# Shaping a nanobody against SecA

A tryptophan on a helix of SecA, the preprotein translocase subunit from Bacillota, lies at one side of a largely helical site that mixes greasy and charged side chains. Our binder is a nanobody docked there.

The target, possibly a single domain of the protein: MSLLEQWNAILEGKGLTQAQSEEFWNAYLAHEKGIYEDILSQKVENGVDTITGTVKSFGEKYELEPMLAIGFIDGIHTSLKEEPSLEEMTEESELNFTIDFEKLFLNMHKAKATWLHQIPLWNDILTKEQMKAIKAEYVSSVTVRVENKVGRNDPCPCGSGKKYKKCCIDKE

The starting nanobody: QVQLQESGGGLVQAGGSLRLSCAASGNTARINNMGWYRQAPGKEREFVAGIDYGGTTYADSVKGRFTISRDNAKNTVYLQMNSLKPEDTAVYYCAADDYPTGEEYWGQGTQVTVSS

Co-folded model of the target and the binder:
């Protein structure tokens, strides 16, 4: 079972009670915030915008088991300048990622991760103008998606009387 | 996998109060963000209030009048709406997002009508 498959099993809540899953996620979110604070601090203090090493060494740096290290990388991967493939990563896999901080800030808004995009260090990385533009881009993208999206269970716009998922969703 | 059910909507006179409930069911352990949106006739759907790991957030138009809360069972959020105005008339939607995958879930909506 790959590291990504192990992470996906955690996402599905396999083998945990509801209370155990809630305890895990509360701890993971706090830990993840700490990692982002370090990443932002390194950008501000040292101009570091990369994630380097191995999956194992990244995990050791942040006290994450390798499967959770892959979980963090999975969370940030769409905010990298070049998106990596995660499916075949092992503990020994090399990391050499460059963070796109504008994408990262936008993606934290898309994820509704207020505890992440409100980290004060953002004010030292992005200009006020950049932050305003990114927030506007997020608002625009959410408004368009909500207005234009036909829900899977909505009546199909073709007028058949069937649900969209059972009629026209596959004909796009 | 997550279903949202709103309740508590109805007709109320201006200045009155309503309490909306949204119960989440299914695989809810990753539901970290829950909130309320509303859509008045002829208008775009707008954010009303949200609650997540980082706390609560309110639209400017409802601050001081509306309060979002989450009970200890963690599967139900409430919107206490006080000092209601005719402008608050809308269909109110519960929304939830999972983290980190970002999958969105929406309720069917509940009508709130505020008469003068």

Every structure and outcome here is a computed prediction, and none comes from an assay. Numbering runs sequentially along each chain, without an antibody scheme. Each mutant carries swaps in the binder and is compared with the incumbent, the best design so far. Swaps carry forward only when their mutant becomes the incumbent.

## 1. Y99L

Is Y99L worth synthesizing for tighter binding? No, it is predicted to bind far worse. In CDR3, Tyr99 rests against the target's Leu29, Ala111 and Trp115 and hydrogen-bonds to its Glu32. Leucine is greasy but shorter, with neither ring nor hydroxyl, and the mutant finds no dependable binding position.

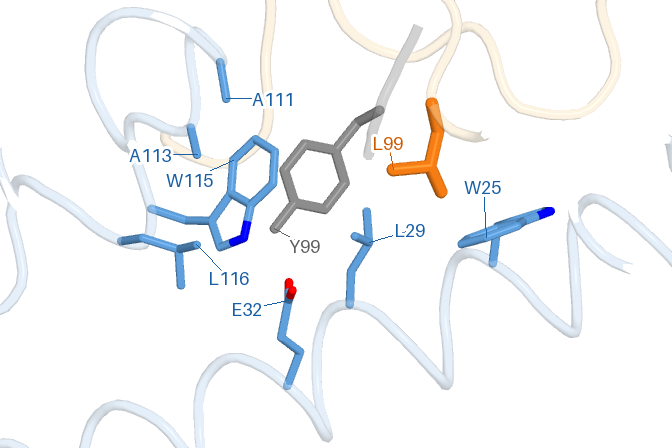
Y99L laid onto the earlier pose near target Leu29, Glu32 and Trp115, with the old side chain gray, the new one orange and the target blue. In every panel, a dashed line is a polar contact in that particular model; the text counts only contacts that most of the models share.

## 2. A29V/R30L

Would A29V/R30L in CDR1 strengthen the grip? No, the predicted grip weakens. Arg30 lies against the target's Leu11 and Trp25 and hydrogen-bonds to the Leu11 backbone. Leucine cannot make that bond and, in a different pose, meets target Trp25 and Leu29. Val29 only grazes target Ser21, where alanine sat snugly. Either swap could be responsible.

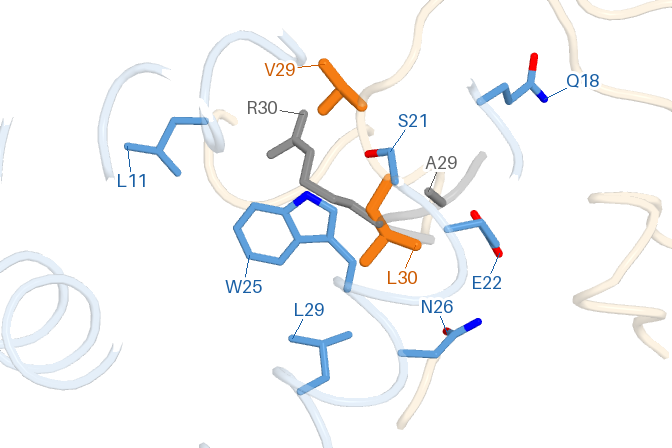
A29V/R30L near target Leu11, Ser21, Trp25 and Leu29.

## 3. R30G

What is the verdict on R30G? It is predicted to be detrimental. Glycine gives up the arginine's hydrogen bond and packing, and just brushes target Trp25. The pose shifts and binder Asn27 bonds to the target's Glu12 backbone, apparently too little compensation.

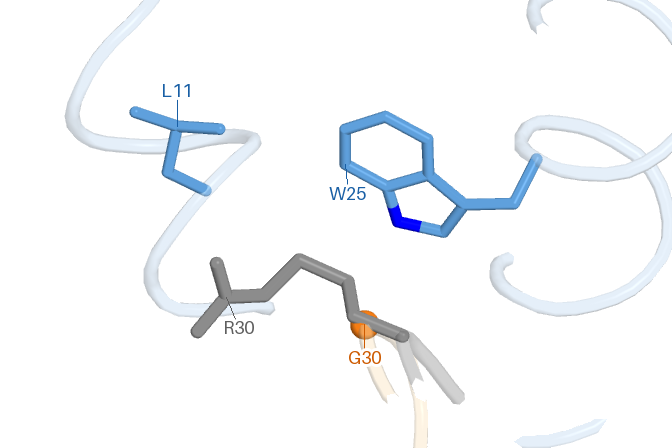
R30G near target Leu11 and Trp25.

## 4. A29H/N33E/G54S/P100M

How would you describe the impact of A29H/N33E/G54S/P100M? Strongly negative, by prediction. In the incumbent, Ala29 meets target Ser21, Asn33 meets Lys112, Gly54 skims Thr114 and Trp115, and Pro100 lies on Leu11 and Trp25. Every replacement is larger, so crowding is plausible, but without a reliable pose we cannot blame any one swap.

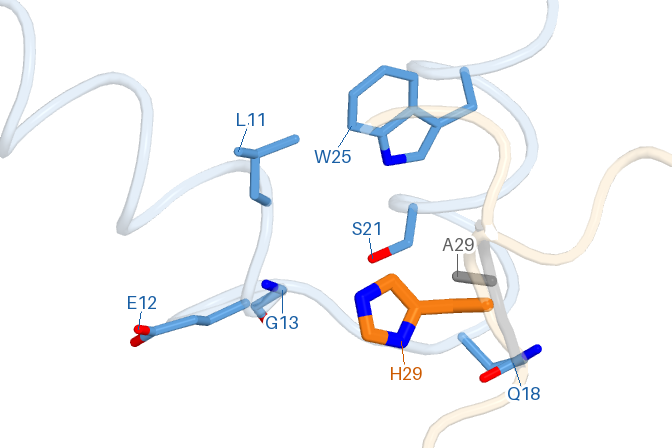
A29H laid onto the earlier pose near target Gln18, Ser21 and Trp25.

## 5. Y99F

Does Y99F hold the target more tightly? Seemingly not: the modelled grip is far looser, with no trustworthy pose. Phenylalanine keeps the ring and drops only the hydroxyl that bonds to target Glu32. Leucine lacks that group too, which suggests that a greasy side chain alone is not enough here.

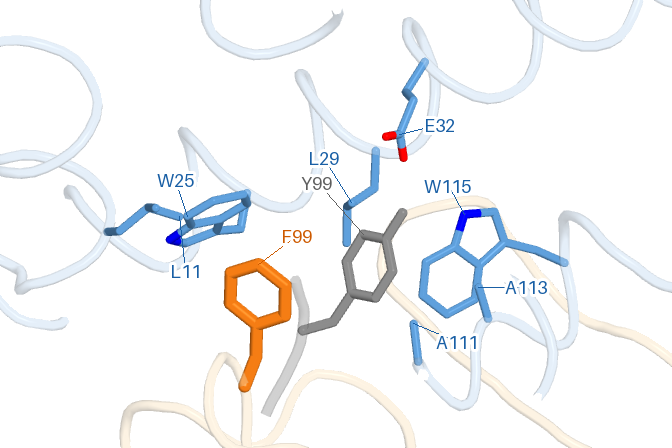
Y99F near target Leu29, Glu32 and Trp115.

## 6. G102R

Is the nanobody a worse binder after G102R? No, it is predicted to bind better and becomes the incumbent. Gly102 in CDR3 has no lasting contact, whereas arginine's long stem reaches target Ala111. As the pose shifts, binder Ala29 also meets target Glu22. The gain may come from filling empty space.

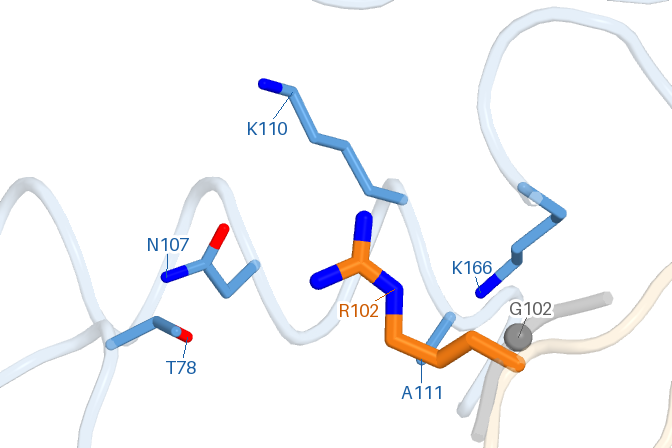
G102R near target Lys110 and Ala111.

## 7. Y53P

Is Y53P worth making? Probably not; predicted binding looks unchanged. In the incumbent's shifted pose, Tyr53 of CDR2 hardly reaches target Trp115. Proline's compact ring does settle against it, but brings no evident advantage in this setting.

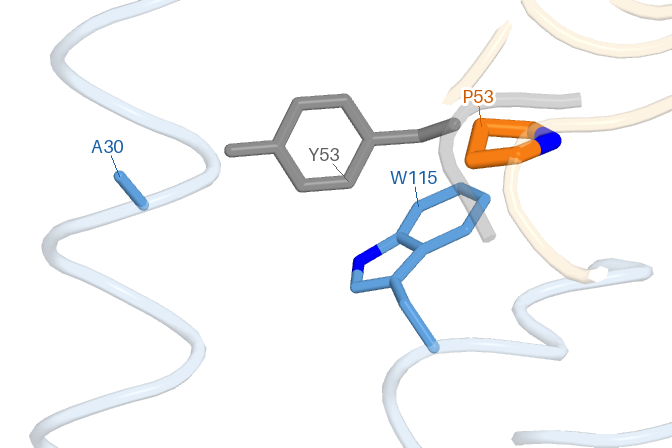
Y53P near target Ala30 and Trp115.

## 8. N32F/E103D

Would N32F/E103D tighten the hold? Yes, computed binding strengthens, and this mutant is the new incumbent. In CDR1, Asn32 lies against target Trp115, while Phe32, in a shifted pose, covers Trp25 and Leu29, natural partners for an aromatic ring. In CDR3, Glu103 only skims target Lys162, whereas Asp103 forms salt bridges with Arg152 and Lys165. Either change, or both, may explain the gain.

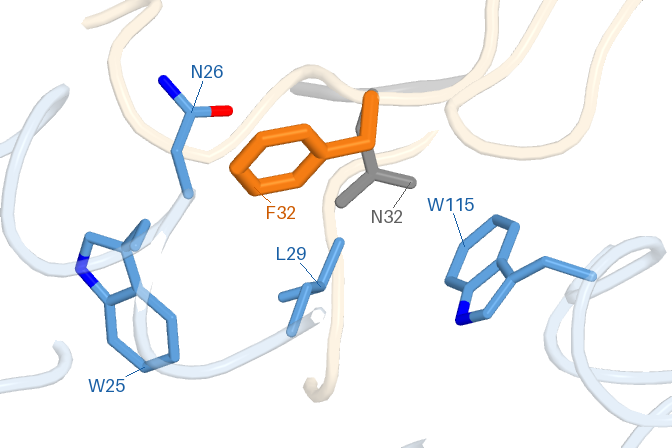
N32F near target Trp25, Leu29 and Trp115.

## 9. N27G

How should we judge N27G? As highly detrimental to predicted binding. Asn27 only brushes target Glu12 and Gln18, yet with glycine the pose moves. Binder Thr28 loses its bond to Gln18, and Ala29 leaves target Ser21 and Glu22. A new bond from binder Asn33 to the target's Ala111 backbone does not rescue it. Glycine's flexibility may unsettle CDR1.

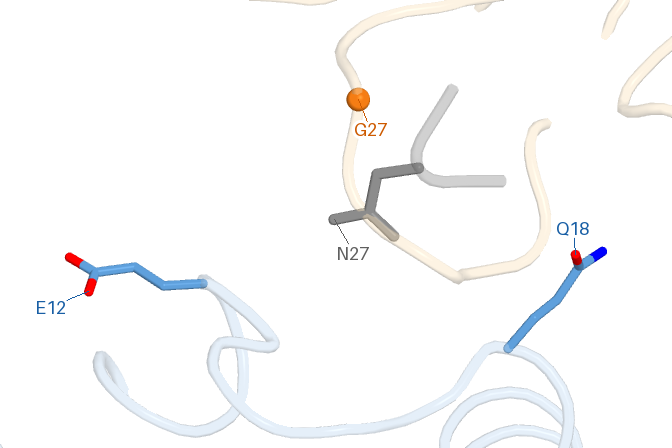
N27G near target Glu12 and Gln18.

## 10. R102E

What impact does R102E have? A negligible one, the prediction suggests. Arg102 now lies along target Lys110 and Ala111, forms a salt bridge with Asp170 and bonds through its backbone to Arg152. Glutamate keeps only the Ala111 contact. Since reversing the charge matters so little, the packing both side chains share may be what counts.

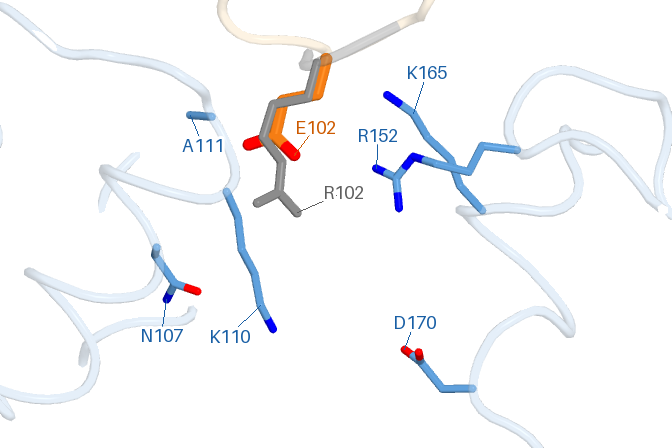
R102E near target Lys110, Ala111, Arg152 and Asp170.

## 11. F32Y

Does F32Y cling more tightly? Seemingly not; its modelled grip stays similar. Tyrosine keeps the ring on target Trp25 and Leu29 and adds hydrogen bonding to the side chain and backbone of Asn26. Such bonds may merely replace those both partners make with water.

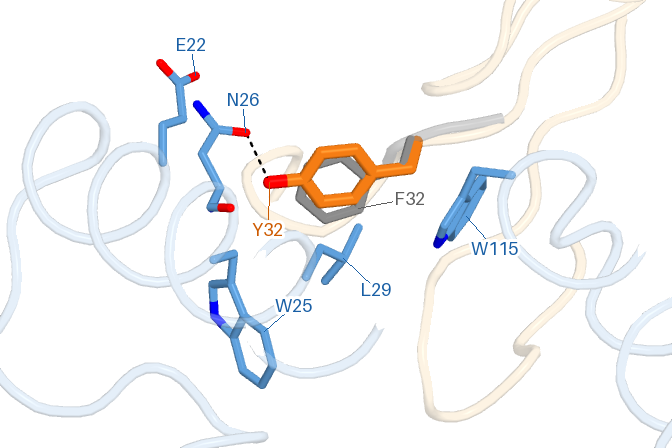
F32Y near target Trp25, Asn26 and Leu29.

## 12. Y53P

Does Y53P make the present incumbent a worse binder? No, it is expected to bind better and takes over. Tyr53 here touches target Leu29 and Trp115. Proline keeps only Trp115, but the backbone of binder Gly54 gains a hydrogen bond to target Thr114. Proline may stiffen CDR2 in a shape that suits the pose reached after N32F/E103D, which could explain why the same swap was neutral earlier.

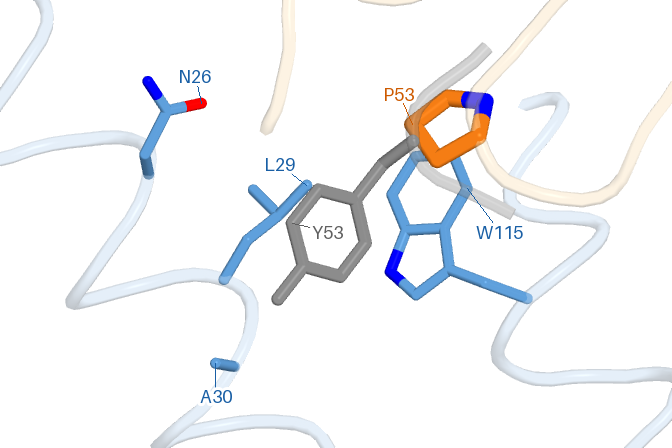
Y53P near target Leu29 and Trp115.

## 13. A29S/F32N/N33T/P53Y

Does A29S/F32N/N33T/P53Y merit synthesis? No, it is predicted to bind much worse. Ser29 keeps target Ser21 but loses Glu22, and Asn32 keeps target Leu29 but loses Trp25. Tyr53 still meets target Trp115, though the bond from binder Gly54 to Thr114 disappears. Thr33 stays on target Lys112 and adds a bond to its backbone. Undoing two accepted swaps probably hurts, but their shares cannot be separated.

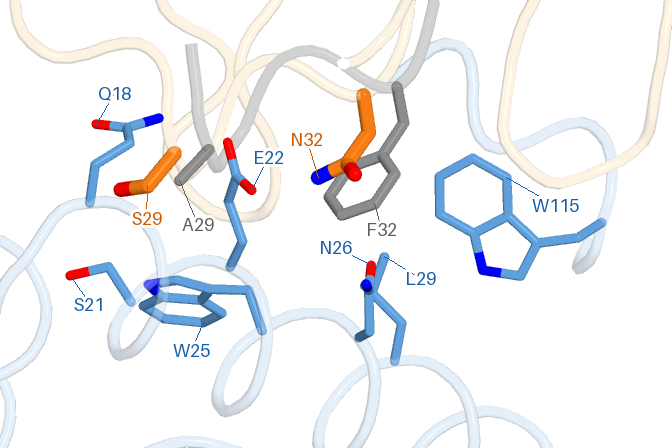
A29S/F32N near target Ser21, Glu22, Trp25 and Leu29.

## 14. R30G

Would R30G strengthen this incumbent's grip? No, the computed grip weakens. Arginine's bond and packing at target Leu11 vanish again, leaving a faint touch on Trp25. Binder Pro100 also leaves Leu11, and Gly54 loses its bond to target Thr114, while Phe32 picks up Asn26. Nothing seems to take over the surface arginine covered.

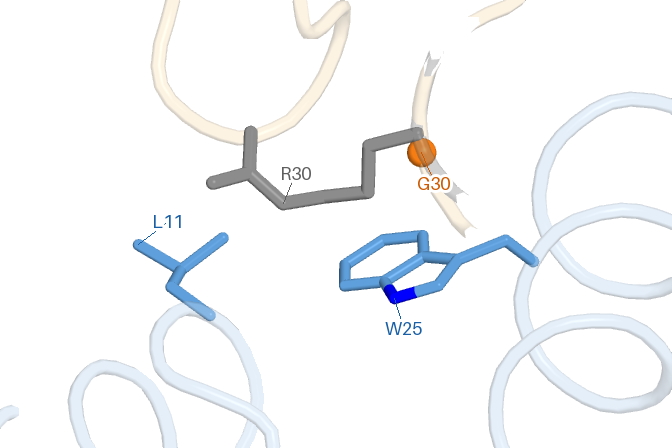
R30G near target Leu11 and Trp25.

## 15. P100N

And the verdict on P100N? Severely detrimental, as modelled. Asparagine still touches target Leu11 and Trp25, but sets a polar amide on that greasy surface and lacks proline's rigidity. Binder Thr101 slips off Leu11 and Gly54 loses its bond to target Thr114, although Pro53 gains target Leu29. Touching the same residues is evidently no guarantee of suiting them.

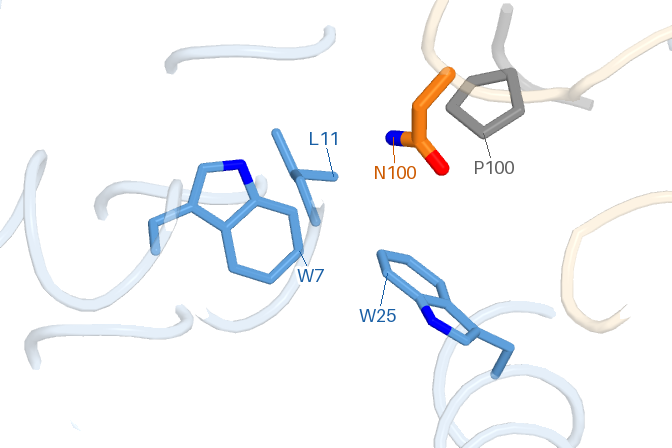
P100N near target Trp7, Leu11 and Trp25.

## 16. R30G/N33T/P100F/R102E

How does R30G/N33T/P100F/R102E affect binding? Positively, by prediction, and it becomes the incumbent. Phe100 covers target Leu11 and Trp25, as proline did, and extends to Trp7. Gly30 has no steady contact, and Thr33 stays on target Lys112. Glu102 keeps target Lys110 and Ala111, giving up a backbone bond to Arg152 but ending arginine's like-charge encounter with it.

CDR1 also resettles. Binder Asn27 bonds to the target's Leu11 backbone and meets Glu12, and Ala29 bonds through its backbone to Trp25. These replace the loop's contacts with target Gln18, Ser21 and Glu22. R30G hurts alone, so perhaps Phe100 takes over the surface arginine vacates, though no single swap can claim the gain.

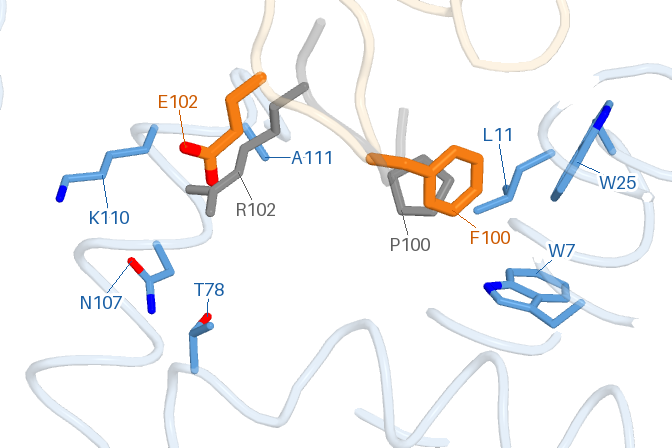
P100F/R102E near target Trp7, Leu11, Trp25, Lys110 and Ala111.

## 17. F100L

Does F100L hold on more firmly? Seemingly not; the predicted grip loosens sharply. Leucine keeps target Leu11 and Trp25 but falls short of Trp7. The pose shifts, and binder Asn27 and Ala29 lose their newly won contacts. In this design, the large aromatic ring appears to support the CDR1 arrangement as well as its own patch.

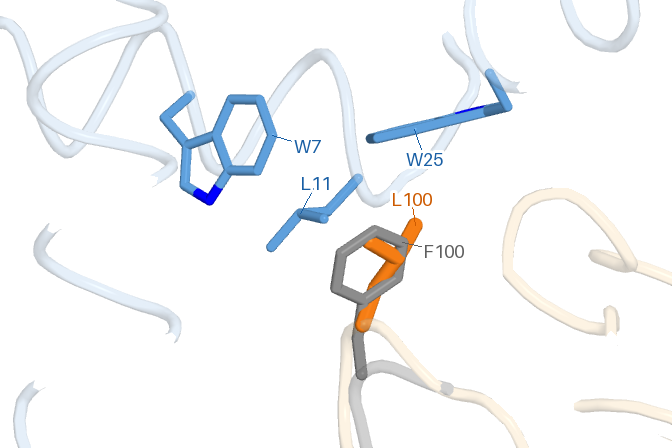
F100L near target Trp7, Leu11 and Trp25.

## 18. G54D

Is binding worse after G54D? Yes, it is predicted to be worse. Gly54 skims target Thr114 and Trp115. Aspartate presses on Trp115, while binder Asp52 loses its packing against Thr114. A charged group beside both an aromatic ring and another aspartate probably fits this CDR2 turn poorly.

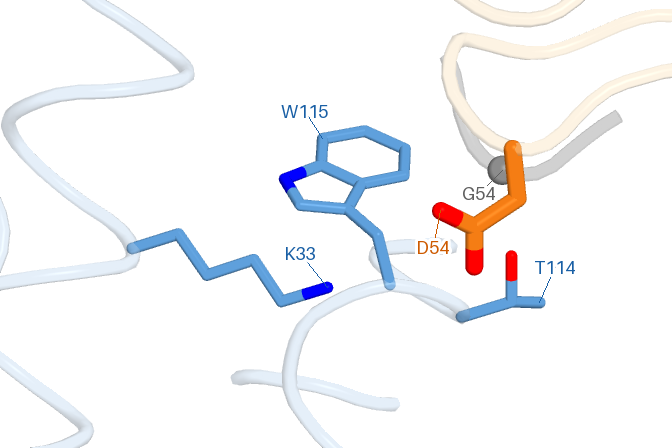
G54D near target Thr114 and Trp115.

## The resulting design

The best design is mutant 16: QVQLQESGGGLVQAGGSLRLSCAASGNTAGIFTMGWYRQAPGKEREFVAGIDPGGTTYADSVKGRFTISRDNAKNTVYLQMNSLKPEDTAVYYCAADDYFTEDEYWGQGTQVTVSS

It differs from the start by R30G/N32F/N33T/Y53P/P100F/G102E/E103D and is predicted to bind far better, with a confidently modelled interface.

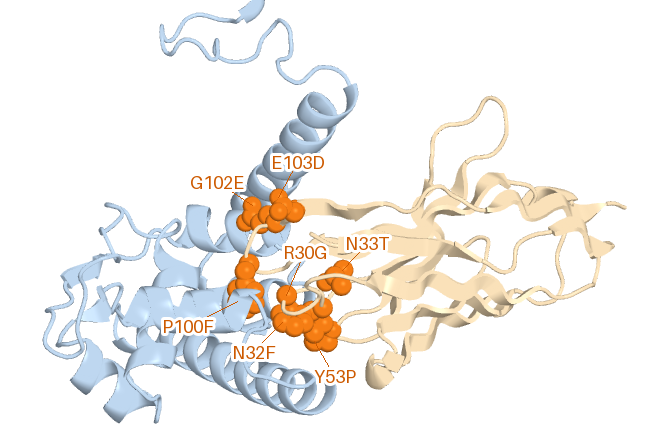
The final complex, with the target pale blue, the binder pale orange and side chains that differ from the start as orange spheres.

## What this target wants

The predictions favor aromatic rings on the target's greasy surface. Binder position 99 needs tyrosine, with its ring among target Leu29, Ala111 and Trp115 and its hydroxyl bonded to Glu32. Phenylalanine at binder position 100 spans target Trp7, Leu11 and Trp25, and either phenylalanine or tyrosine at 32 covers Trp25 and Leu29.

Around that core, they favor binder Pro53 against target Trp115 in the later pose, Asp52 bonded to Thr114, and Asn27 in CDR1. Position 102 accepts a long side chain of either charge beside target Ala111. The final model also pairs binder Asp97 with target Lys112 and binder Glu104 with Lys112 and Arg145, while framework Asn72 and Asn75 bond to target Glu22 and Gln18. None of those four positions is tested by a swap.

The predictions argue against losing the Tyr99 hydroxyl, placing asparagine or leucine at 100, and putting glycine at 27 or aspartate at 54. They also disfavor removing Arg30 by itself: its loss is tolerated only in the combination that includes Phe100.